# Side-chain swaps in a minibinder against a putative transcriptional regulator

One helical arginine of the target met the starting binder in two ways, through a salt bridge and a backbone hydrogen bond. It belonged to a putative transcriptional regulator from Pseudomonadota, and the binder was a 93-residue miniprotein.

Target sequence: MSIQKFRISVKLREAMESYRGRTGTRLTYSSLADLTGISEDTLQSLAARSDYNTRLSTVARLCEALNCTPADLLELQRGNNEDQ

Starting binder: MKAYETIIKTLDEYEAIRKALGQPNYLAIDFKEAVEKGKDSSDEALKDKARLYLKAWGEVVKENENDKDVTEEEKETVKVMHIILQDVVSRLN

Predicted structure:
């Protein structure tokens, strides 16, 4: 029996697309940076890297700006291939 | 709680205008929900939230204008939202 590693990833692009679908608004990293106080560079890193280390305060600011929950923004992923 | 009531009243006025014109009234719903979640915030915090939304939507309008992946309907939506936010902030000053 092997132990499966898990990690948490931030689904920033998916959350922004969901926001777009609900509101008709295509936010940009610049506008999201203004709403959250998170630098545009940090937001781009979150969007590009599934393993980017982020603070819970960053998650909270993103959830507020995107009108979503941590469950909408975060995903628990296996660190290896799925069991297939 | 003047800021909260001013913001909600202003958004409700725009909803009524759009209904009278037979237009979609989904604009500003997400901003209204954000304000409602912060109902217990200070007046200054609510004013700051409105100013942040105004700045952000000004940037969205500007950046969407030349973005080939943005539809004309989406461009119009953000322009109307920006106008509503301008009025909200002006009433809070």
């Amino acid at each position: 029996m092997s132990i499966q590693k898990f990690r948490i990833s931030v689904k920033l692009r998916e959350a922004m697309e969901s926001y777009r679908g609900r509101t008709g608004t295509r936010l940009t990293y610049s506008s999201l940076a203004d709403l959250t106080g998170i630098s545009e560079d940090t937001l781009q890193s979150l969007a590009a890297r599934s393993d980017y280390n982020t603070r819970l305060s960053t998650v909270a600011r993103l959830c507020e700006a995107l009108n979503c929950t941590p469950a909408d923004l975060l995903e628990l992923q296996r660190g290896n291939n799925e069991d297939q | 709680m003047k800021a909260y009531e001013t913001i909600i009243k202003t958004l409700d006025e725009y909803e009524a205008i759009r209904k009278a014109l037979g237009q979609p009234n989904y604009l500003a719903i997400d901003f209204k929900e954000a304000v409602e979640k912060g109902k217990d915030s200070s007046d200054e915090a609510l004013k700051d939230k409105a100013r942040l939304y105004l700045k952000a939507w000004g940037e969205v309008v500007k950046e969407n204008e030349n973005d080939k992946d943005v539809t004309e309907e989406e461009k119009e939506t953000v322009k109307v939202m920006h106008i509503i936010l301008q009025d909200v902030v002006s009433r809070l000053n």

All structures were predicted, and each effect came from comparing computed interfaces, not from measurement.

That arginine, target Arg20, engaged Glu74 on binder helix 4 and Asp69 in the preceding loop. Binder helix 3 lay across target Leu27, Asp34 and Leu35, while helix 2 gathered polar side chains around target Asn67. Each mutant was compared with its parent, the best design up to that point.

## E63W+D69N+E74L

Following E63W+D69N+E74L, the binder was predicted to bind more weakly. In the parent, Glu63 on helix 3 hydrogen-bonded to target Thr28, and Asp69 and Glu74 held target Arg20. The mutant could not be placed reliably, so the cost could not be divided among the three lost acids.

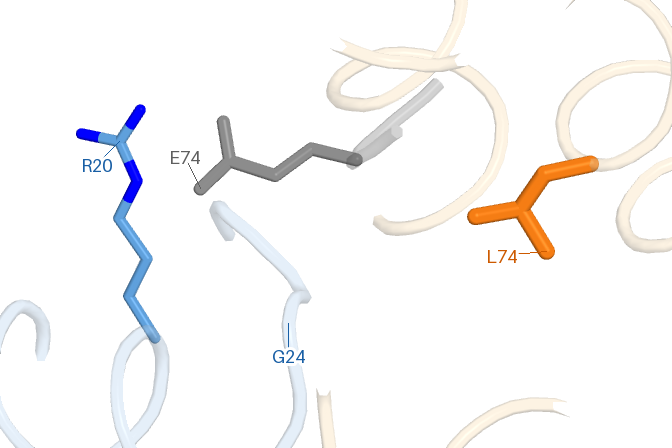
E74L near target Arg20 and Gly24, with the mutant laid onto the parent's pose (old side chain gray, new one orange, target residues blue). Each close-up shows one of several predicted models, with close polar atoms joined by dashes; some don't hold up in repeat predictions, and the text doesn't count them.

## G38K

The G38K swap compromised predicted affinity. Gly38, on binder helix 2, had made no lasting contact with the target, and the lysine mutant had no dependable docked position. The contacts did not explain the loss.

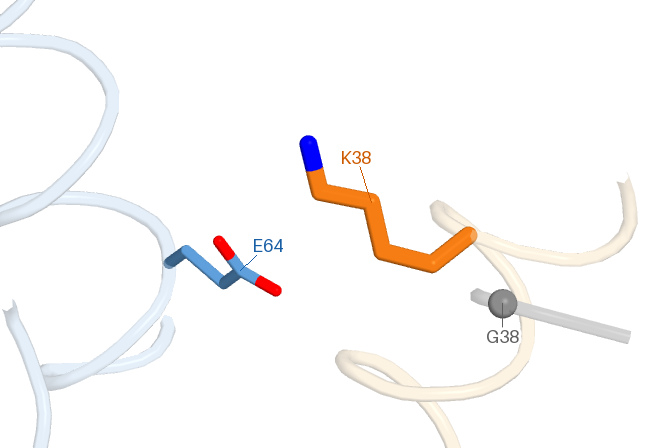
G38K beside target Glu64.

## D30E+D67E

With D30E+D67E, binding was expected to decrease relative to the parent. Asp30 on binder helix 2 had hydrogen-bonded to target Tyr19 and Asn67, and loop residue Asp67 had paired with target Arg26. The mutant's placement was uncertain, but both swaps preserved charge, suggesting that side-chain length mattered in at least one place.

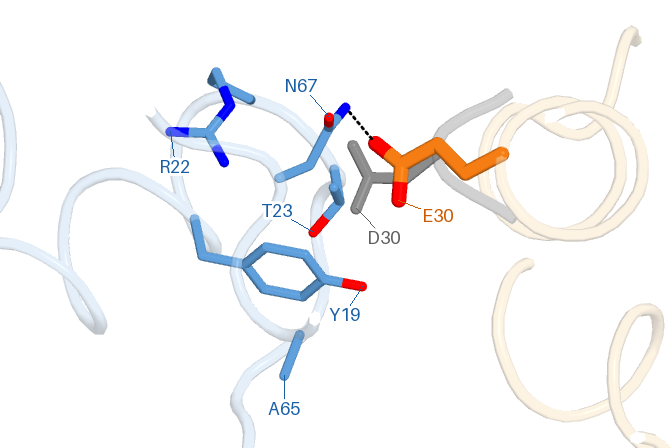
D30E among target Tyr19, Arg22, Thr23, Ala65 and Asn67.

## D30N+A34I+W57F

After D30N+A34I+W57F, modelled binding was weaker. Trp57 on binder helix 3 had rested against target Tyr19, Thr25, Leu27 and Leu35, whereas Ala34 on helix 2 had no regular partner. A smaller ring might have covered less of that patch, but Asp30 also lost its charge, and no trustworthy complex emerged to show what changed.

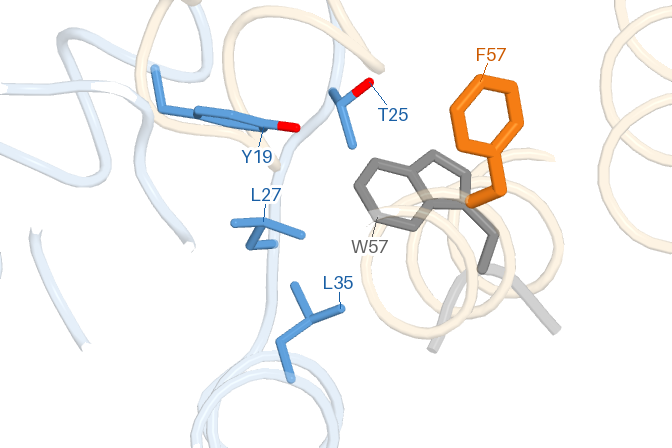
W57F, laid onto the parent's pose, with target Tyr19, Thr25, Leu27 and Leu35.

## E74D

The E74D swap lowered computed affinity. Binder Glu74 had formed a salt bridge with target Arg20, and aspartate offered the same charge on a chain one carbon shorter. Insufficient reach was a plausible cause, although the mutant's own contacts were unresolved.

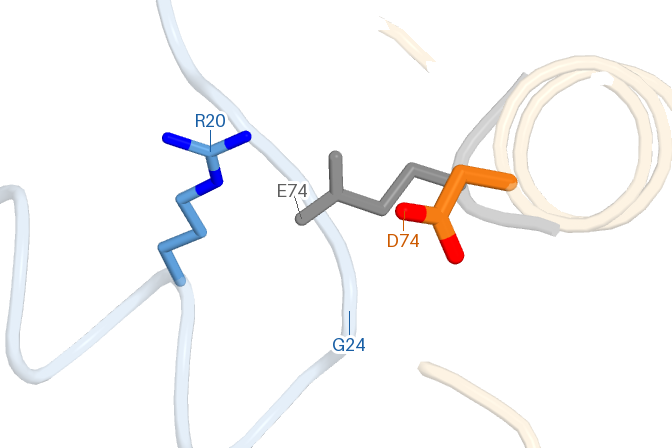
E74D, laid onto the parent's pose, with target Arg20 and Gly24.

## D30V+K49Y+L52N

Once D30V+K49Y+L52N was introduced, binding was expected to fall. Valine could not supply the hydrogen bonds of binder Asp30, and tyrosine lacked the charge with which Lys49 on helix 3 had bridged to target Glu64. Binder Leu52 had only grazed target Asp34 and Leu35. The mutant docked with little certainty, and no single swap could be blamed.

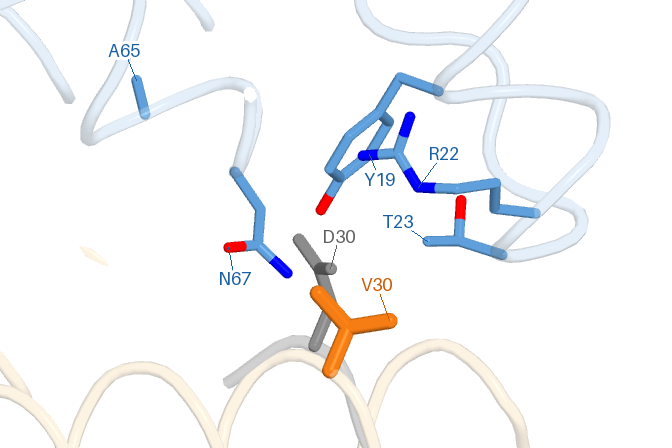
D30V, laid onto the parent's pose, with target Tyr19, Arg22, Thr23, Ala65 and Asn67.

## K55I+D67A+E74P

Following K55I+D67A+E74P, predicted binding weakened. Binder Lys55, Asp67 and Glu74 had formed salt bridges with target Asp34, Arg26 and Arg20, respectively. All lost their charge, and proline may also have disturbed helix 4, though there was no reliable bound structure to inspect.

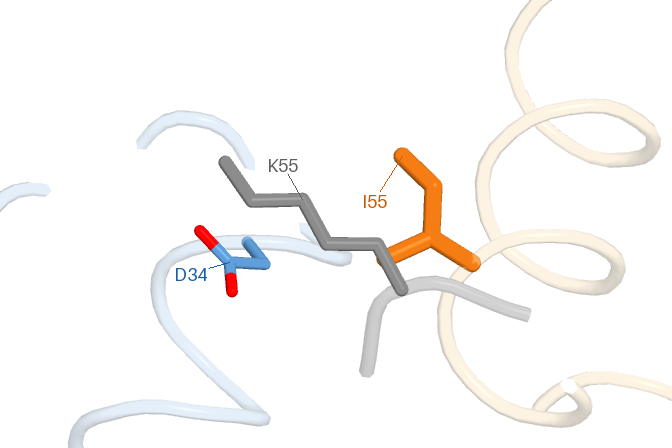
K55I, laid onto the parent's pose, beside target Asp34.

## L27A+G38K

The L27A+G38K pair greatly boosted predicted affinity, and this mutant became the parent. Neither helix 2 position had been in consistent contact with the target. Now binder Ala27 made a backbone-to-backbone hydrogen bond with target Thr23, and Lys38 formed a salt bridge with target Glu64.

Because G38K alone had been unfavorable, L27A made the difference in this background. The smaller side chain probably let the backbones approach, which may have positioned the lysine as well. L27A was not tested alone.

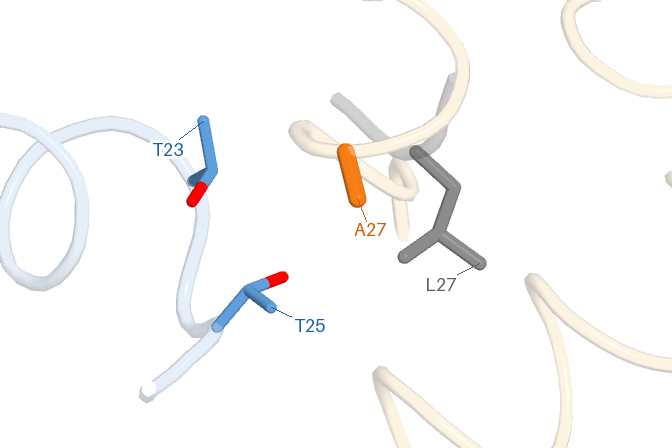
L27A with target Thr23 and Thr25, the old binder laid onto the new pose.

## Y53M+E74Y

With Y53M+E74Y, binding was expected to drop far below the parent's. Tyr53 on binder helix 3 had leaned on target Leu35, which methionine hardly reached. Tyr74 lay against target Thr25 and hydrogen-bonded to the Arg26 backbone, but gave up the Arg20 salt bridge and Gly24 contact. The backbone hydrogen bonds at binder Ala27 and Asp69 also vanished, and the new contacts evidently did not compensate.

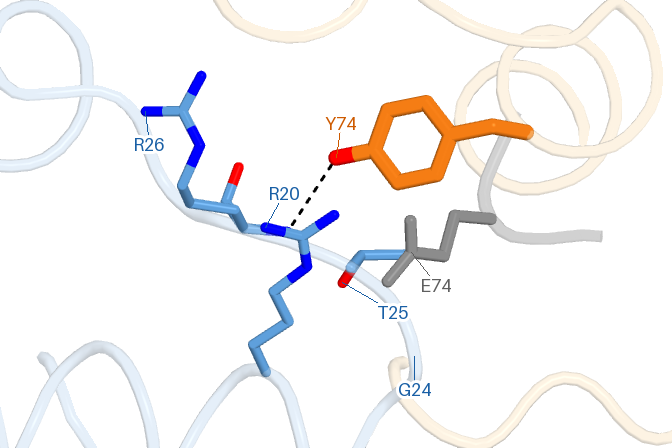
E74Y with target Arg20, Gly24, Thr25 and Arg26.

## E74T

After E74T, the binder was predicted to bind much more weakly. Threonine merely brushed target Gly24, and target Arg20 lost both its salt bridge and its hydrogen bond with binder Asp69. Glutamate may therefore have held the arginine in place for the neighboring loop.

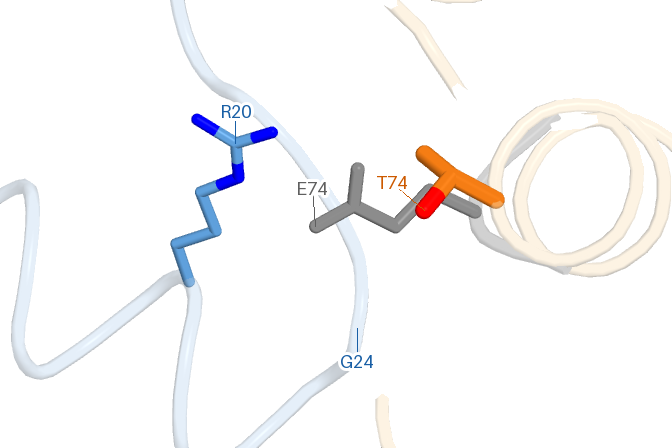
E74T beside target Arg20 and Gly24.

## E74I

The E74I swap severely compromised modelled affinity. Isoleucine scarcely met target Gly24, both links to target Arg20 disappeared, and binder Ala27 lost its bond to target Thr23. A hydrophobic side chain apparently could not replace the long acidic one.

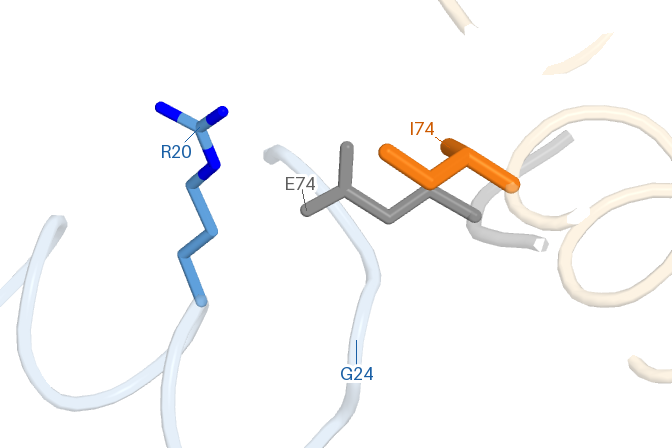
E74I beside target Arg20 and Gly24.

## A27T

Once A27T was introduced, binding was expected to decrease sharply. Binder Thr27 hydrogen-bonded to target Thr25 and the backbone of Thr23, but alanine's direct link between the backbones was gone. Leucine had also lacked that link, suggesting that close approach mattered more here than extra polar groups.

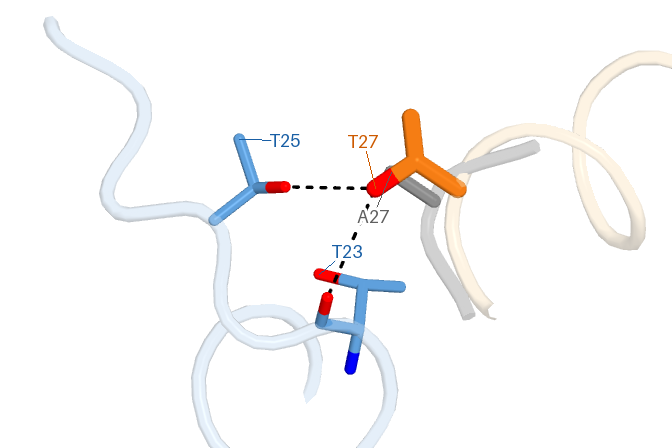
A27T with target Thr23 and Thr25.

## V60F

Following V60F, computed binding was much weaker. Val60 on binder helix 3 had lightly touched target Thr25, Arg26, Leu27 and Ser31. Phenylalanine pressed against Thr25, Leu27 and Ser31, and binder Glu59 no longer sat near the like charge of target Asp34. These seemingly helpful changes did not explain the result, although the ring may have crowded the interface.

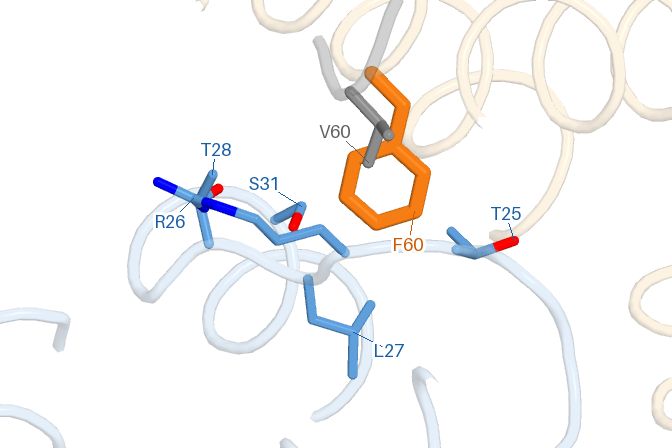
V60F among target Thr25, Arg26, Leu27, Thr28 and Ser31.

## A34I+L52M+E59K

The A34I+L52M+E59K swaps raised predicted affinity and were all carried forward. Binder Ile34 gained contact with target Asn67, and Met52 settled against target Asp34 and Leu35. On helix 3, Lys59 replaced an acid near target Asp34 with a salt bridge to it, and hydrogen-bonded to target Ser30. Turning repulsion into attraction was a reasonable explanation, but E59K was never isolated.

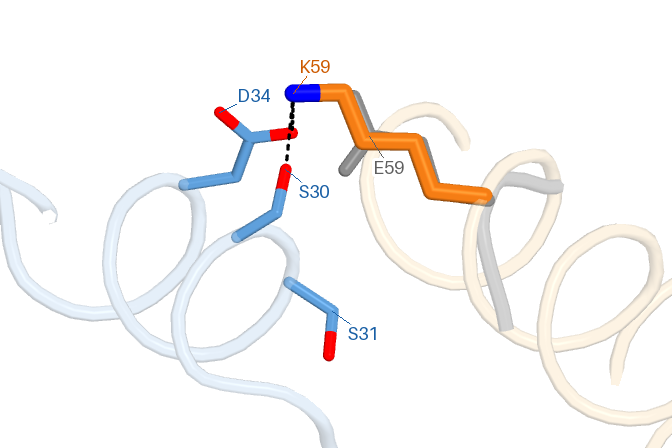
E59K with target Ser30, Ser31 and Asp34.

## M52L

With the M52L reversion, binding was expected to stay about level with the parent's. Leucine again only skimmed target Asp34 and Leu35, so methionine's closer fit seemed to add little. The preceding gain thus probably came from A34I, E59K or both. The parent kept Met52.

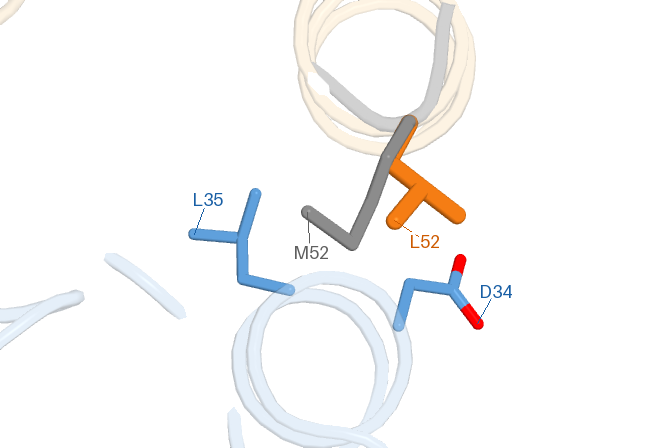
M52L beside target Asp34 and Leu35.

## Y53H+A56G+E74D

After Y53H+A56G+E74D, predicted binding was far weaker. Binder His53 still met target Leu35, but Gly56 nearly lost alanine's contact with it, and Trp57 no longer rested on it. Asp74 touched target Gly24 without bridging to Arg20, and binder Ala27 lost its backbone bond. The shorter acid had been unfavorable alone, and glycine may additionally have loosened helix 3.

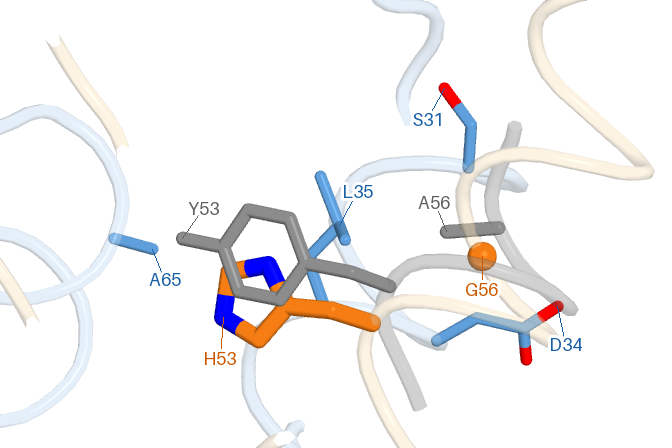
A56G and Y53H with target Ser31, Asp34, Leu35 and Ala65.

## A56V

The A56V swap boosted computed affinity and was kept. Where binder Ala56 had lain against target Leu35, valine met both Asp34 and Leu35, and Thr77 on binder helix 4 gained contact with target Gly24. The two extra methyl groups probably filled spare room between the helices.

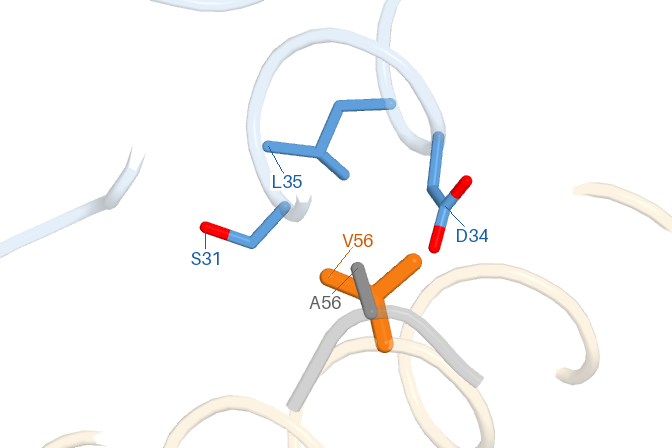
A56V with target Ser31, Asp34 and Leu35.

## The resulting design and the target's preferences

The best design carried L27A+A34I+G38K+L52M+A56V+E59K and was predicted to bind far better than the starting binder, with a confidently modelled interface.

Final binder: MKAYETIIKTLDEYEAIRKALGQPNYAAIDFKEIVEKKKDSSDEALKDKARMYLKVWGKVVKENENDKDVTEEEKETVKVMHIILQDVVSRLN

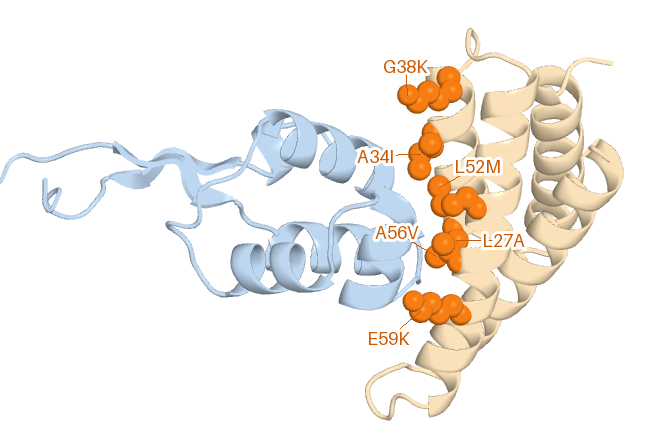
The whole final complex, with the target pale blue, the binder pale orange and side chains that differ from the start as orange spheres.

On binder helix 2, the predictions favored a small residue, alanine, at position 27, where the backbone met target Thr23. In that setting Lys38 paired with target Glu64, while Asp30, Glu33, Ile34 and Lys37 surrounded target Asn67. On helix 4, they favored glutamate at position 74 over every replacement tried, apparently because target Arg20 called for both negative charge and reach.

On helix 3, the favored design covered target Leu35 with Tyr53, Val56 and Trp57, accepted methionine or leucine at position 52, and offered Lys59 to target Asp34. The predictions argued against shortening or neutralizing binder Glu74, enlarging Ala27, or putting a bulky ring at position 60. Replacing Asp30 or Asp67, or trimming the side chains around target Leu35, also looked unfavorable, although that evidence came only from combined swaps.